# What makes an antibody Fv sit better on a YruB-family glutaredoxin-like protein?

The target here is a glutaredoxin-like protein of the YruB family from Bacillota, and the sequence used may be one domain of it. The binder is an antibody Fv, with a heavy chain (HC) and a light chain (LC).

Target: MENITVYTSTSCHYCHLLKDYLKEKNVAFDERNIDTDSDARAFLIKNRIMGVPAMYVGEQQIVGFDKEKIDEVLGL

Starting design: VH: EVQLQQSGAELVKPGASVKISCKASGYTSKITAINWVKQSRGKSLEWIGYITDYDGYTNYNQRFKGKATLTVDKSSSTAYIQLNSLTSEDSAVYYCARDYGSSSTSMAYWGQGTSVTVSS VL: DIVMTQTTSSLSASLGDRVTISCRASQDILFSLNWYQQKPDGTVKLLLYYAKISLSGVPSRFSGSGSGTDYSLTISNLEPEDIATYYCQQAYGESITFGGGTKLEIK

Structure prediction before any mutation:
Amino acid sequence: MENITVYTSTSCHYCHLLKDYLKEKNVAFDERNIDTDSDARAFLIKNRIMGVPAMYVGEQQIVGFDKEKIDEVLGL
Amino acid sequence: EVQLQQSGAELVKPGASVKISCKASGYTSKITAINWVKQSRGKSLEWIGYITDYDGYTNYNQRFKGKATLTVDKSSSTAYIQLNSLTSEDSAVYYCARDYGSSSTSMAYWGQGTSVTVSS
Amino acid sequence: DIVMTQTTSSLSASLGDRVTISCRASQDILFSLNWYQQKPDGTVKLLLYYAKISLSGVPSRFSGSGSGTDYSLTISNLEPEDIATYYCQQAYGESITFGGGTKLEIK
Repeated sequence: MENITVYTSTSCHYCHLLKDYLKEKNVAFDERNIDTDSDARAFLIKNRIMGVPAMYVGEQQIVGFDKEKIDEVLGL
Repeated sequence: EVQLQQSGAELVKPGASVKISCKASGYTSKITAINWVKQSRGKSLEWIGYITDYDGYTNYNQRFKGKATLTVDKSSSTAYIQLNSLTSEDSAVYYCARDYGSSSTSMAYWGQGTSVTVSS
Repeated sequence: DIVMTQTTSSLSASLGDRVTISCRASQDILFSLNWYQQKPDGTVKLLLYYAKISLSGVPSRFSGSGSGTDYSLTISNLEPEDIATYYCQQAYGESITFGGGTKLEIK
């Protein structure tokens, strides 16, 4: 199983929805909160990501709570 | 590309209500937030609130709680704002705005605005 | 609410000039700041997000800088199409707030 990383912020509603969805589907992931993790914040800026949530499955990137794409990439 | 088309201008009397629509076309498969923004003549932009199309979650600016009600009809890709108990202070242009589907706080696509005039 | 302050409400400059528009937040917003352009006809466009990242199609003469509570939008080599009002908007808090706007006029 490829490593899954989810970039979040504290006040982000879609981040909560995404985390809840992944937990419901028993999908393990690492969370990096850009409000407390300066390296995570720098990563978003360097990669020109418009905001959170941003999910990485290996090198595949999903920005936003794009449920259709998340399901496709994860085989759900 | 997402395009937002708002309903036409409204001229109403004090105490009335108005409902403004904001219809999206283009990228309708992404889950997104629809923000509403007020601008009185010659004034700054003022955020009213947003509604998420996935679950209908609303987040209101406290100043507009009770004044504005946000709804969404996912089947028609249309968001609405209803403004109640109108006074002259509610005369403004009202914009809807959507994100790229990645953040509820980056308003990448804006409607053309709807003018509401409250006159006696 | 996080208060966003643009102390300069209007600014006059000449074609070809470089101008800087300031925006201050009442607390650290960790680069969570957007810049918008509103043309005289009312059209609103997002220019920059996360303080300094340009959207595709935004001319390179627009750049953002700052950190913490203090942020700036710089417009170099002013062109007639840059006549607009510029707003900052914080994206950090649960409530979204805009600055008061800075109206740019060309002499």

Numbering runs sequentially along each chain as shown, so it won't match antibody schemes such as Kabat.

The starting HC sat over the target's His13, Tyr14, Leu17 and Phe65. Ile31 in CDR-H1 and Tyr54 in CDR-H2 both lay against Phe65, the backbones of Thr32 and Ala33 hydrogen-bonded to Tyr14, and Asp55 hydrogen-bonded to His13. In CDR-H3, Tyr100 covered Met50 and Ser102 lay against Val63. The LC held the other side: Leu30 and Tyr92 near Asp35, Tyr50 across Ile34, Arg41 and Ile45, and Tyr49 on Ile49 and Met50.

Both the structures and the shifts in binding described below were computed by a model, not measured, and whether any of these designs really binds is unknown. Each mutant was built on the best design so far, "the current lead".

## 1. HC D55M/Y100L with LC L30H

These edits touched three loops. In CDR-H2, Asp55 hydrogen-bonded to the target's His13; in CDR-H3, Tyr100 covered Met50; in CDR-L1, Leu30 lay against Asp35.

With D55M/Y100L/L30H in place, the binder was predicted to underperform the current lead, which stayed unchanged. Met55 and Leu100 held no steady contact, while His30 kept Asp35. Methionine can't replace aspartate's polar bond to His13, which probably contributed.

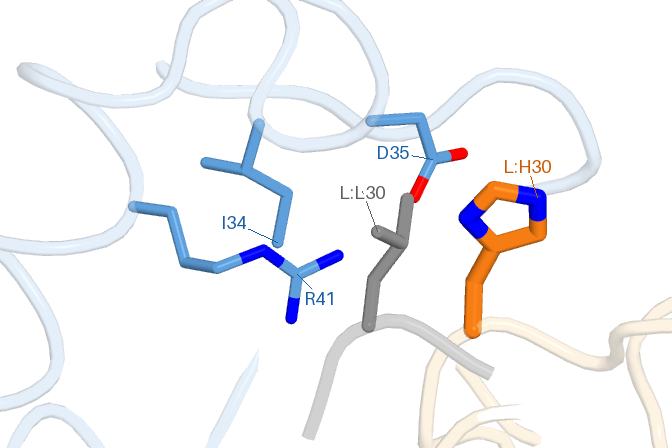
LC L30H beside the target's Ile34, Asp35 and Arg41, with the old side chain in gray, the new one in orange and the target's residues in blue. These views use one predicted model apiece and draw its polar contacts as dashes; the text counts only contacts that most of the models share.

## 2. HC Y57F/S102R with LC Y49L

Tyr57 in CDR-H2 packed on His13, and Ser102 in CDR-H3 on Val63. Tyr49, an LC framework residue, hydrogen-bonded to the backbone of Arg48 and lay on Ile49 and Met50.

Y57F/S102R/Y49L made predicted binding stronger, so all three edits were carried into a new current lead. Phe57 stayed on His13. Arg102 reached Tyr14 and Phe65, with a backbone-to-backbone hydrogen bond to Phe65. Leu49 kept only Met50. The longer arginine probably helped by covering more surface, though the edits weren't separated.

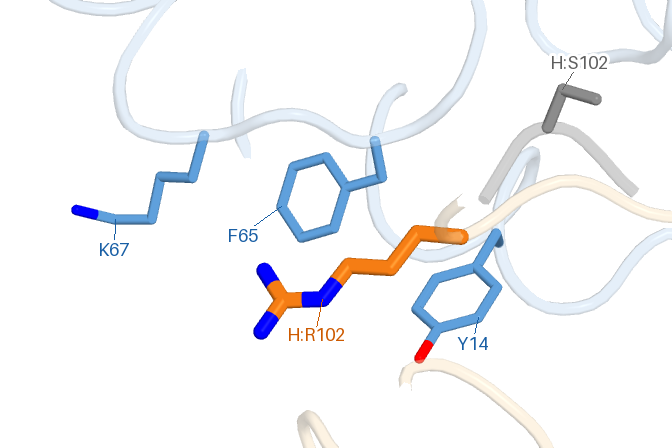
HC S102R with the target's Tyr14, Phe65 and Lys67, the old binder laid onto the new pose.

## 3. HC T32I/Y54V/F57S

Thr32 in CDR-H1 made a backbone hydrogen bond to Tyr14. Tyr54 in CDR-H2 lay across Tyr14, Leu17, Phe65 and Lys67, and its neighbor Phe57 sat on His13.

One would have expected the T32I/Y54V/F57S variant, compared with the current lead, to bind the target far more weakly, so the lead was kept. The model couldn't settle on a trustworthy pose, so there are no new contacts to read. Losing two aromatic rings at once is a likely factor.

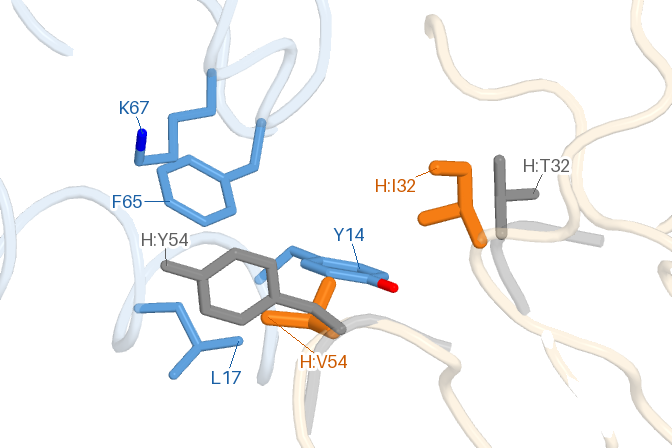
HC Y54V and T32I with the target's Tyr14, Leu17, Phe65 and Lys67, the variant laid onto the earlier design's pose.

## 4. HC F57A/Y100A/G101P

Phe57 packed on His13 and Tyr100 on Met50. Gly101, next door in CDR-H3, only brushed Val63, Gly64 and Phe65.

With F57A/Y100A/G101P in place, the binder was predicted to underperform the current lead by a wide margin, and the lead stood. Again no reliable pose emerged. The alanines removed two aromatic side chains and proline stiffened the loop; either could be to blame.

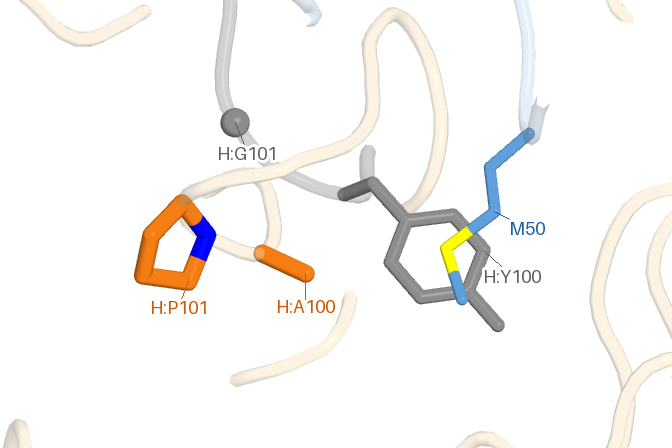
HC G101P and Y100A with the target's Met50.

## 5. LC L30M/L49S

In CDR-L1, Leu30 touched Asp35 and Arg41. Leu49 in the framework packed on Met50.

L30M/L49S made predicted binding weaker, and the current lead didn't change. Met30 kept Arg41 but lost Asp35, while Ser49 just grazed Met50. Serine is small and polar, so it probably offers Met50 too little greasy surface. Several HC contacts to His13 and Tyr14 also went, which these LC edits don't obviously explain.

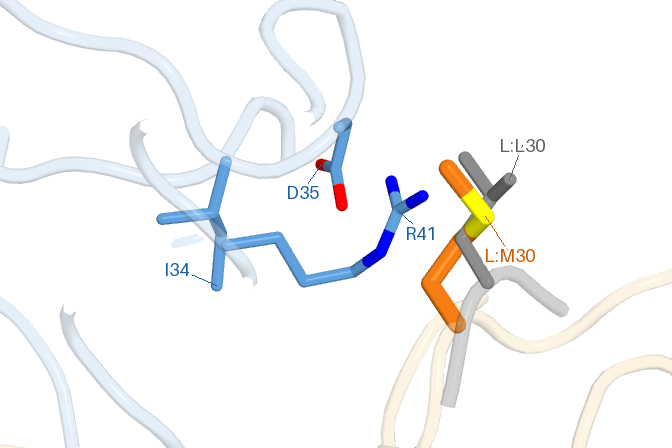
LC L30M with the target's Ile34, Asp35 and Arg41.

## 6. HC F57Y/S103G

Phe57 packed on His13, and Ser103 in CDR-H3 lay against Gly51.

One would have expected the F57Y/S103G variant, compared with the current lead, to bind the target far more weakly; the lead remained. Tyr57 still covered His13, but Gly103 lost Gly51, and Arg102 let go of Tyr14 and its backbone bond to Phe65. Glycine's extra flexibility may have loosened the loop.

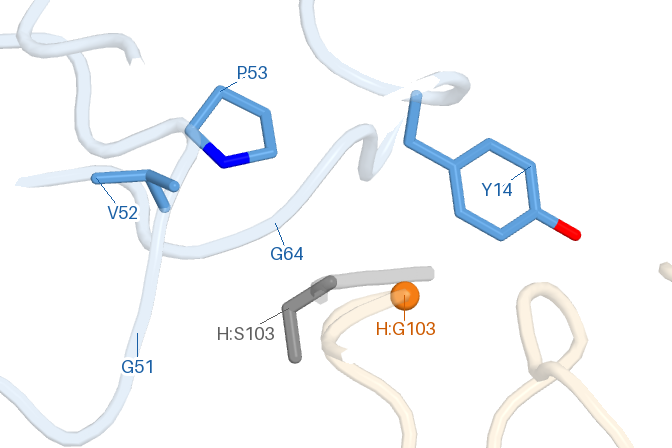
HC S103G with the target's Tyr14, Gly51, Val52, Pro53 and Gly64.

## 7. HC T52S with LC F31L/Y92F

Thr52 in CDR-H2 packed on Tyr14. Phe31 in CDR-L1 lay on Arg41 and Ile45. Tyr92 in CDR-L3 packed on Asp35 and made a backbone hydrogen bond to Ser11.

With T52S/F31L/Y92F in place, the binder was predicted to underperform the current lead, which carried on as before. Ser52 only skimmed His13 and Tyr14, and Leu31 kept both partners. Phe92 kept the backbone bond but lost Asp35, perhaps because it lacks tyrosine's polar hydroxyl.

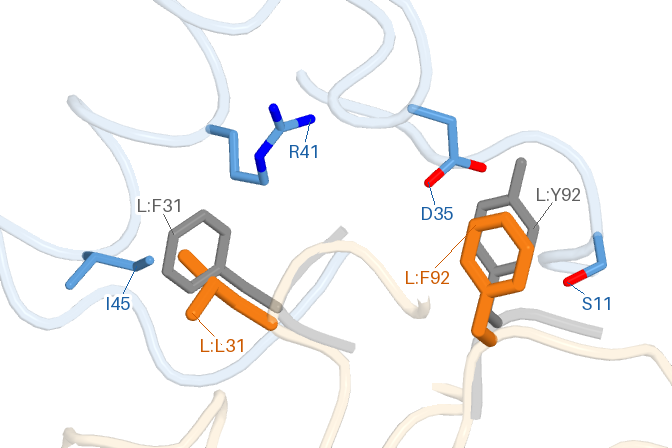
LC F31L and Y92F with the target's Ser11, Asp35, Arg41 and Ile45.

## 8. HC D99S with LC L49P/Y92D

Asp99 in CDR-H3 just brushed Tyr14. Leu49 packed on Met50, and Tyr92 held Asp35 and, through its backbone, Ser11.

D99S/L49P/Y92D made predicted binding far weaker, so the current lead was retained. Ser99 had no steady contact and Pro49 stayed on Met50. Asp92 formed a salt bridge with Arg41 but sat near Asp35, and repulsion between the two negative charges probably offset some of that gain.

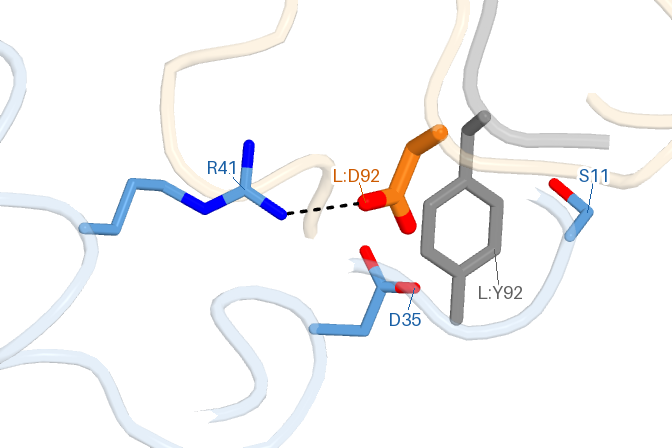
LC Y92D with the target's Ser11, Asp35 and Arg41.

## 9. HC R102S with LC F31Q/L49M

Arg102 covered Tyr14 and Phe65 and shared a backbone hydrogen bond with Phe65. Phe31 lay on Arg41 and Ile45, and Leu49 on Met50.

One would have expected the R102S/F31Q/L49M variant, compared with the current lead, to bind the target more weakly, and the lead held. Ser102 moved to Gly51 and hydrogen-bonded to the backbone of Met50. Gln31 kept only Ile45; Met49 stayed on Met50. Serine's shorter reach probably cost the Tyr14 and Phe65 contacts.

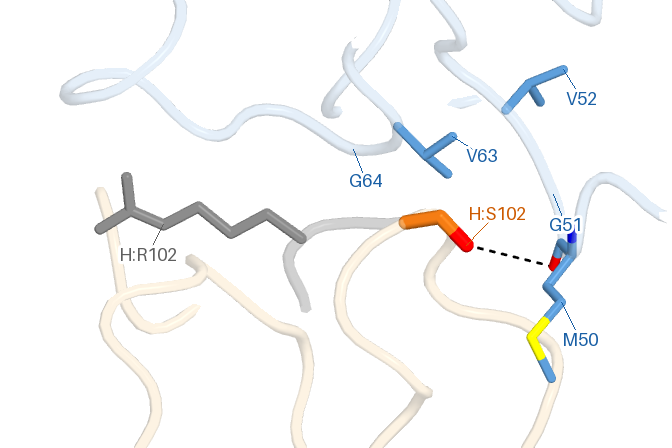
HC R102S with the target's Met50, Gly51, Val52, Val63 and Gly64, the old binder laid onto the new pose.

## 10. HC F57Y with LC L30Y

Phe57 packed on His13, and Leu30 on Asp35 and Arg41.

With F57Y/L30Y in place, the binder was predicted to match the current lead, roughly, and neither edit was carried forward. Tyr57 kept His13, while Tyr30 kept Arg41 but not Asp35. Either aromatic ring seems able to cover His13.

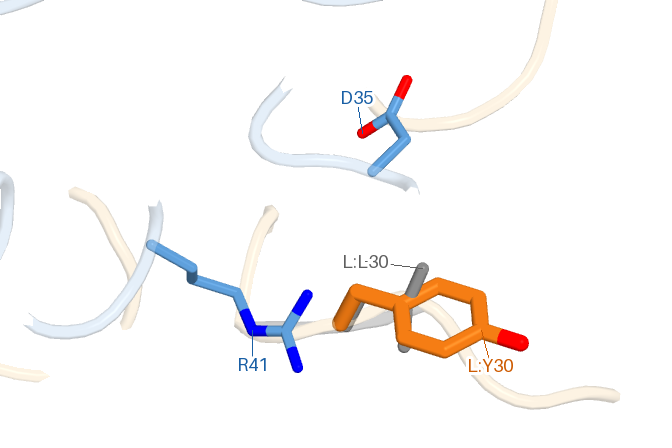
LC L30Y with the target's Asp35 and Arg41.

## 11. HC T52M/R102S with LC L30D

Thr52 packed on Tyr14, Arg102 on Tyr14 and Phe65, and Leu30 on Asp35 and Arg41.

T52M/R102S/L30D made predicted binding far weaker, leaving the current lead in place. Met52 touched His13 and Tyr14, Ser102 turned to Gly51, Val52 and Val63, and Asp30 gained a salt bridge with Arg41. But the whole pose shifted, and the Tyr14 hydrogen bonds from Thr32 and Asp53 disappeared. The new charge pair evidently didn't make up for the rest.

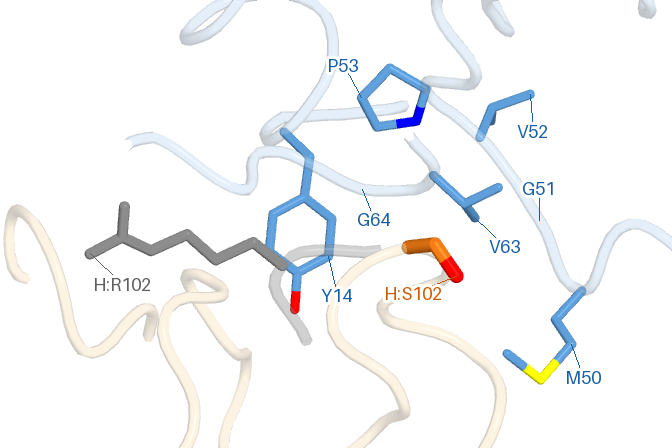
HC R102S with the target's Tyr14, Met50, Gly51, Val52, Pro53, Val63 and Gly64, the old binder laid onto the new pose.

## 12. HC F57Y with LC Y50G

Phe57 sat on His13. Tyr50 in CDR-L2 spread over Ile34, Arg41, Leu44 and Ile45.

One would have expected the F57Y/Y50G variant, compared with the current lead, to bind the target far more weakly, so the lead didn't move. Tyr57 held His13, but Gly50 touched nothing steadily and the pose shifted. Since F57Y also appeared in the roughly equal mutant 10, the missing Tyr50 side chain is the likelier cause.

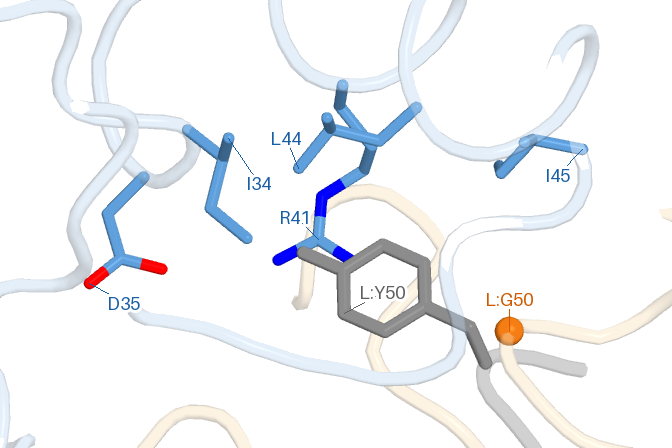
LC Y50G with the target's Ile34, Asp35, Arg41, Leu44 and Ile45.

## 13. HC A33P/Y54P

Ala33 in CDR-H1 grazed Tyr14, while Tyr54 covered Tyr14, Leu17, Phe65 and Lys67.

With A33P/Y54P in place, the binder was predicted to underperform the current lead badly, and the lead survived. The model gave no pose worth trusting. Proline is rigid and lacks tyrosine's aromatic ring, so position 54 probably lost its broad cover.

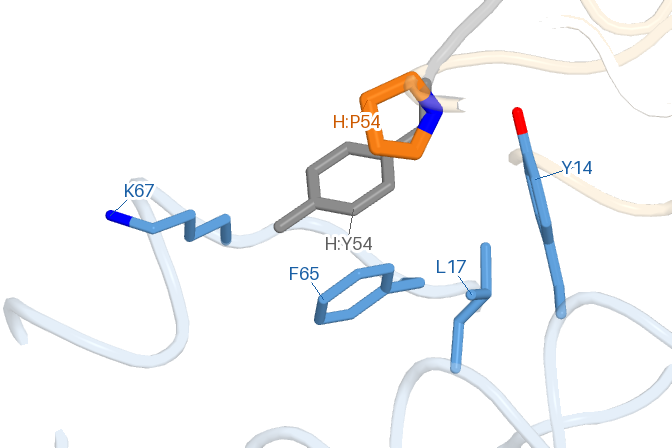
HC Y54P with the target's Tyr14, Leu17, Phe65 and Lys67.

## 14. HC I31Y/R102S/S106I

Ile31 in CDR-H1 had no steady contact in the current lead, and neither did Ser106 in CDR-H3. Arg102 held Tyr14 and Phe65.

I31Y/R102S/S106I made predicted binding stronger, and all three edits went into a new current lead. Tyr31 spread over Tyr14, Phe65, Asp66, Lys67 and Glu68, with a hydrogen bond to Glu68. Ser102 and Ile106 made only glancing contacts. Tyrosine offers both a ring and a polar hydroxyl, which probably suits this mixed patch.

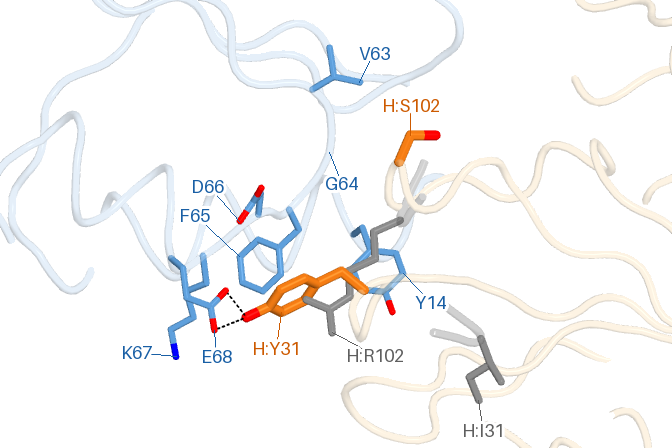
HC R102S and I31Y with the target's Tyr14, Val63, Gly64, Phe65, Asp66, Lys67 and Glu68, the old binder laid onto the new pose.

## 15. HC G101I with LC L49Y

Gly101 had no steady contact, and Leu49 packed on Met50.

One would have expected the G101I/L49Y variant, compared with the current lead, to bind the target more tightly, and both edits were adopted. Ile101 packed on Val63, Gly64 and Asp66. Tyr49 kept Met50 and regained the hydrogen bond to Arg48's backbone. Ser102 now hydrogen-bonded to Phe65's backbone. Added greasy surface beside Val63 is a plausible contributor.

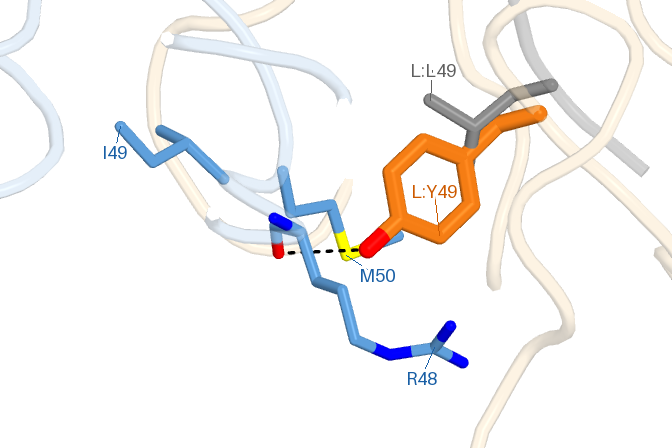
LC L49Y with the target's Arg48, Ile49 and Met50.

## 16. HC F57H with LC I53N

Phe57 covered His13, and Ile53 in CDR-L2 packed on Ile45 and Arg48.

With F57H/I53N in place, the binder was predicted to underperform the current lead, which was kept. His57 stayed on His13. Asn53 hydrogen-bonded to Ile45's backbone and kept Arg48, but no longer packed on Ile45. Polar asparagine is probably a poorer match for that greasy side chain.

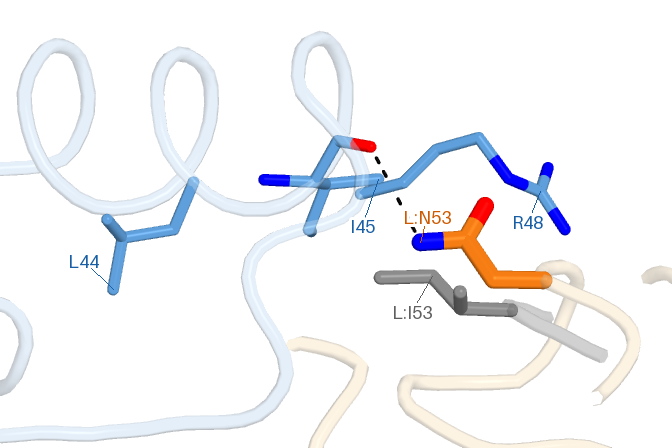
LC I53N with the target's Leu44, Ile45 and Arg48.

## 17. HC S102N with LC Y92M/E94S

Ser102 packed on Tyr14 and Gly64 and hydrogen-bonded to Phe65's backbone. Tyr92 lay on Asp35, and Glu94 in CDR-L3 skimmed Ser11.

S102N/Y92M/E94S made predicted binding far weaker, and the current lead stayed. Asn102 kept Ser102's contacts and added Phe65, and Ser94 changed little. Met92 lost Asp35, a plausible factor given its nonpolar side chain, but the contacts don't fully explain so large a drop.

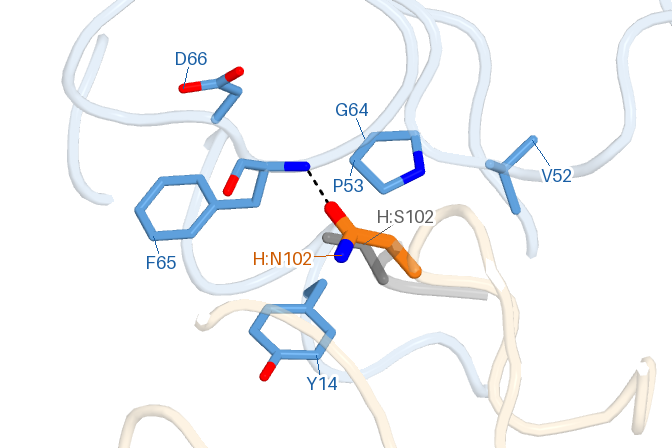
HC S102N with the target's Tyr14, Val52, Pro53, Gly64, Phe65 and Asp66.

## 18. HC F57Y/I101G with LC F31L

Phe57 covered His13, Ile101 packed on Val63, Gly64 and Asp66, and Phe31 lay on Ile45.

One would have expected the F57Y/I101G/F31L variant, compared with the current lead, to bind the target about as tightly, so the lead was left alone. Tyr57 and Leu31 kept their partners. Gly101 only grazed its neighbors, while Ser102 shifted to Gly51 and Ser103 gained a backbone bond to Val52. Those new contacts may have made up for the lost isoleucine.

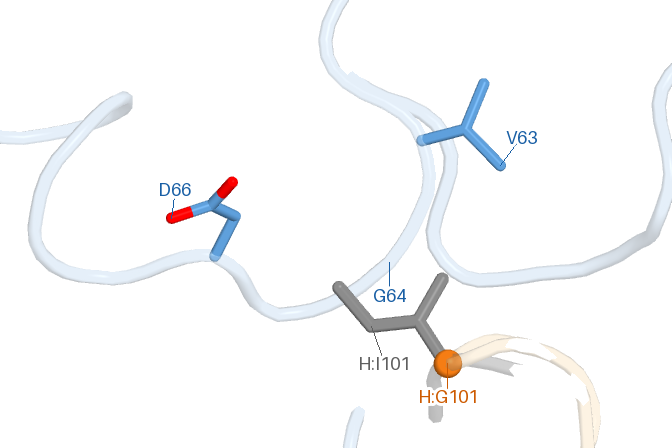
HC I101G with the target's Val63, Gly64 and Asp66.

## The best design, and what this target wants

The best design was mutant 15, predicted to bind far more tightly than the start. It differs from the start by HC I31Y, Y57F, G101I and S106I.

Final design: VH: EVQLQQSGAELVKPGASVKISCKASGYTSKYTAINWVKQSRGKSLEWIGYITDYDGFTNYNQRFKGKATLTVDKSSSTAYIQLNSLTSEDSAVYYCARDYISSSTIMAYWGQGTSVTVSS VL: DIVMTQTTSSLSASLGDRVTISCRASQDILFSLNWYQQKPDGTVKLLLYYAKISLSGVPSRFSGSGSGTDYSLTISNLEPEDIATYYCQQAYGESITFGGGTKLEIK

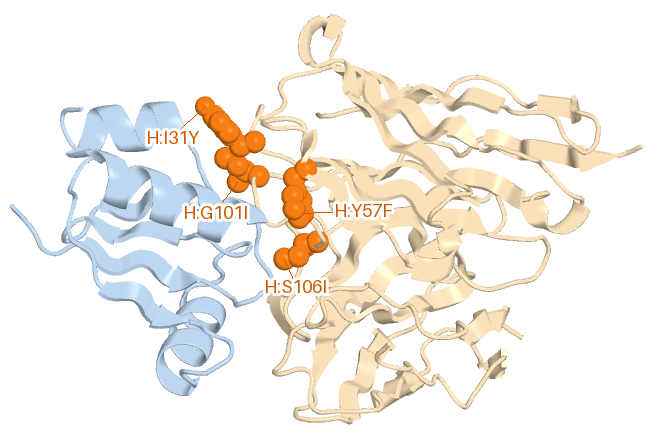
The whole final complex, with the target in pale blue, the binder in pale orange and the side chains that differ from the start as orange spheres.

The predictions favor aromatic cover on the HC side. Tyr54 belongs over Tyr14, Leu17 and Phe65; valine and proline there both came in mutants that fell far behind. Position 57 wants a ring over His13, and Phe or Tyr seems to serve. Tyr31 looks valuable for reaching Phe65 through Glu68, though it arrived with other edits. Keep Tyr100 over Met50, and Asp55 for its polar bond to His13.

The rest of CDR-H3 is less clear-cut. Ile101 fills space near Val63, yet a mutant with glycine there came out about level. Position 102 worked as Arg or Ser, depending on its surroundings.

On the LC, Tyr50 should stay over Ile34 and the Leu44/Ile45 patch, with Ile53 greasy beside it. Position 49 favors Tyr or Leu against Met50, not Ser. Tyr92 is best left alone: Phe, Asp and Met all appeared in weaker mutants. Position 30 tolerated Tyr, while a new acid at 30 or 92 paired with Arg41 without any predicted benefit overall.

Above all, avoid swapping the central aromatics for small residues or proline. Most edits came in groups, so treat the single-residue lessons as leads to test, not settled rules.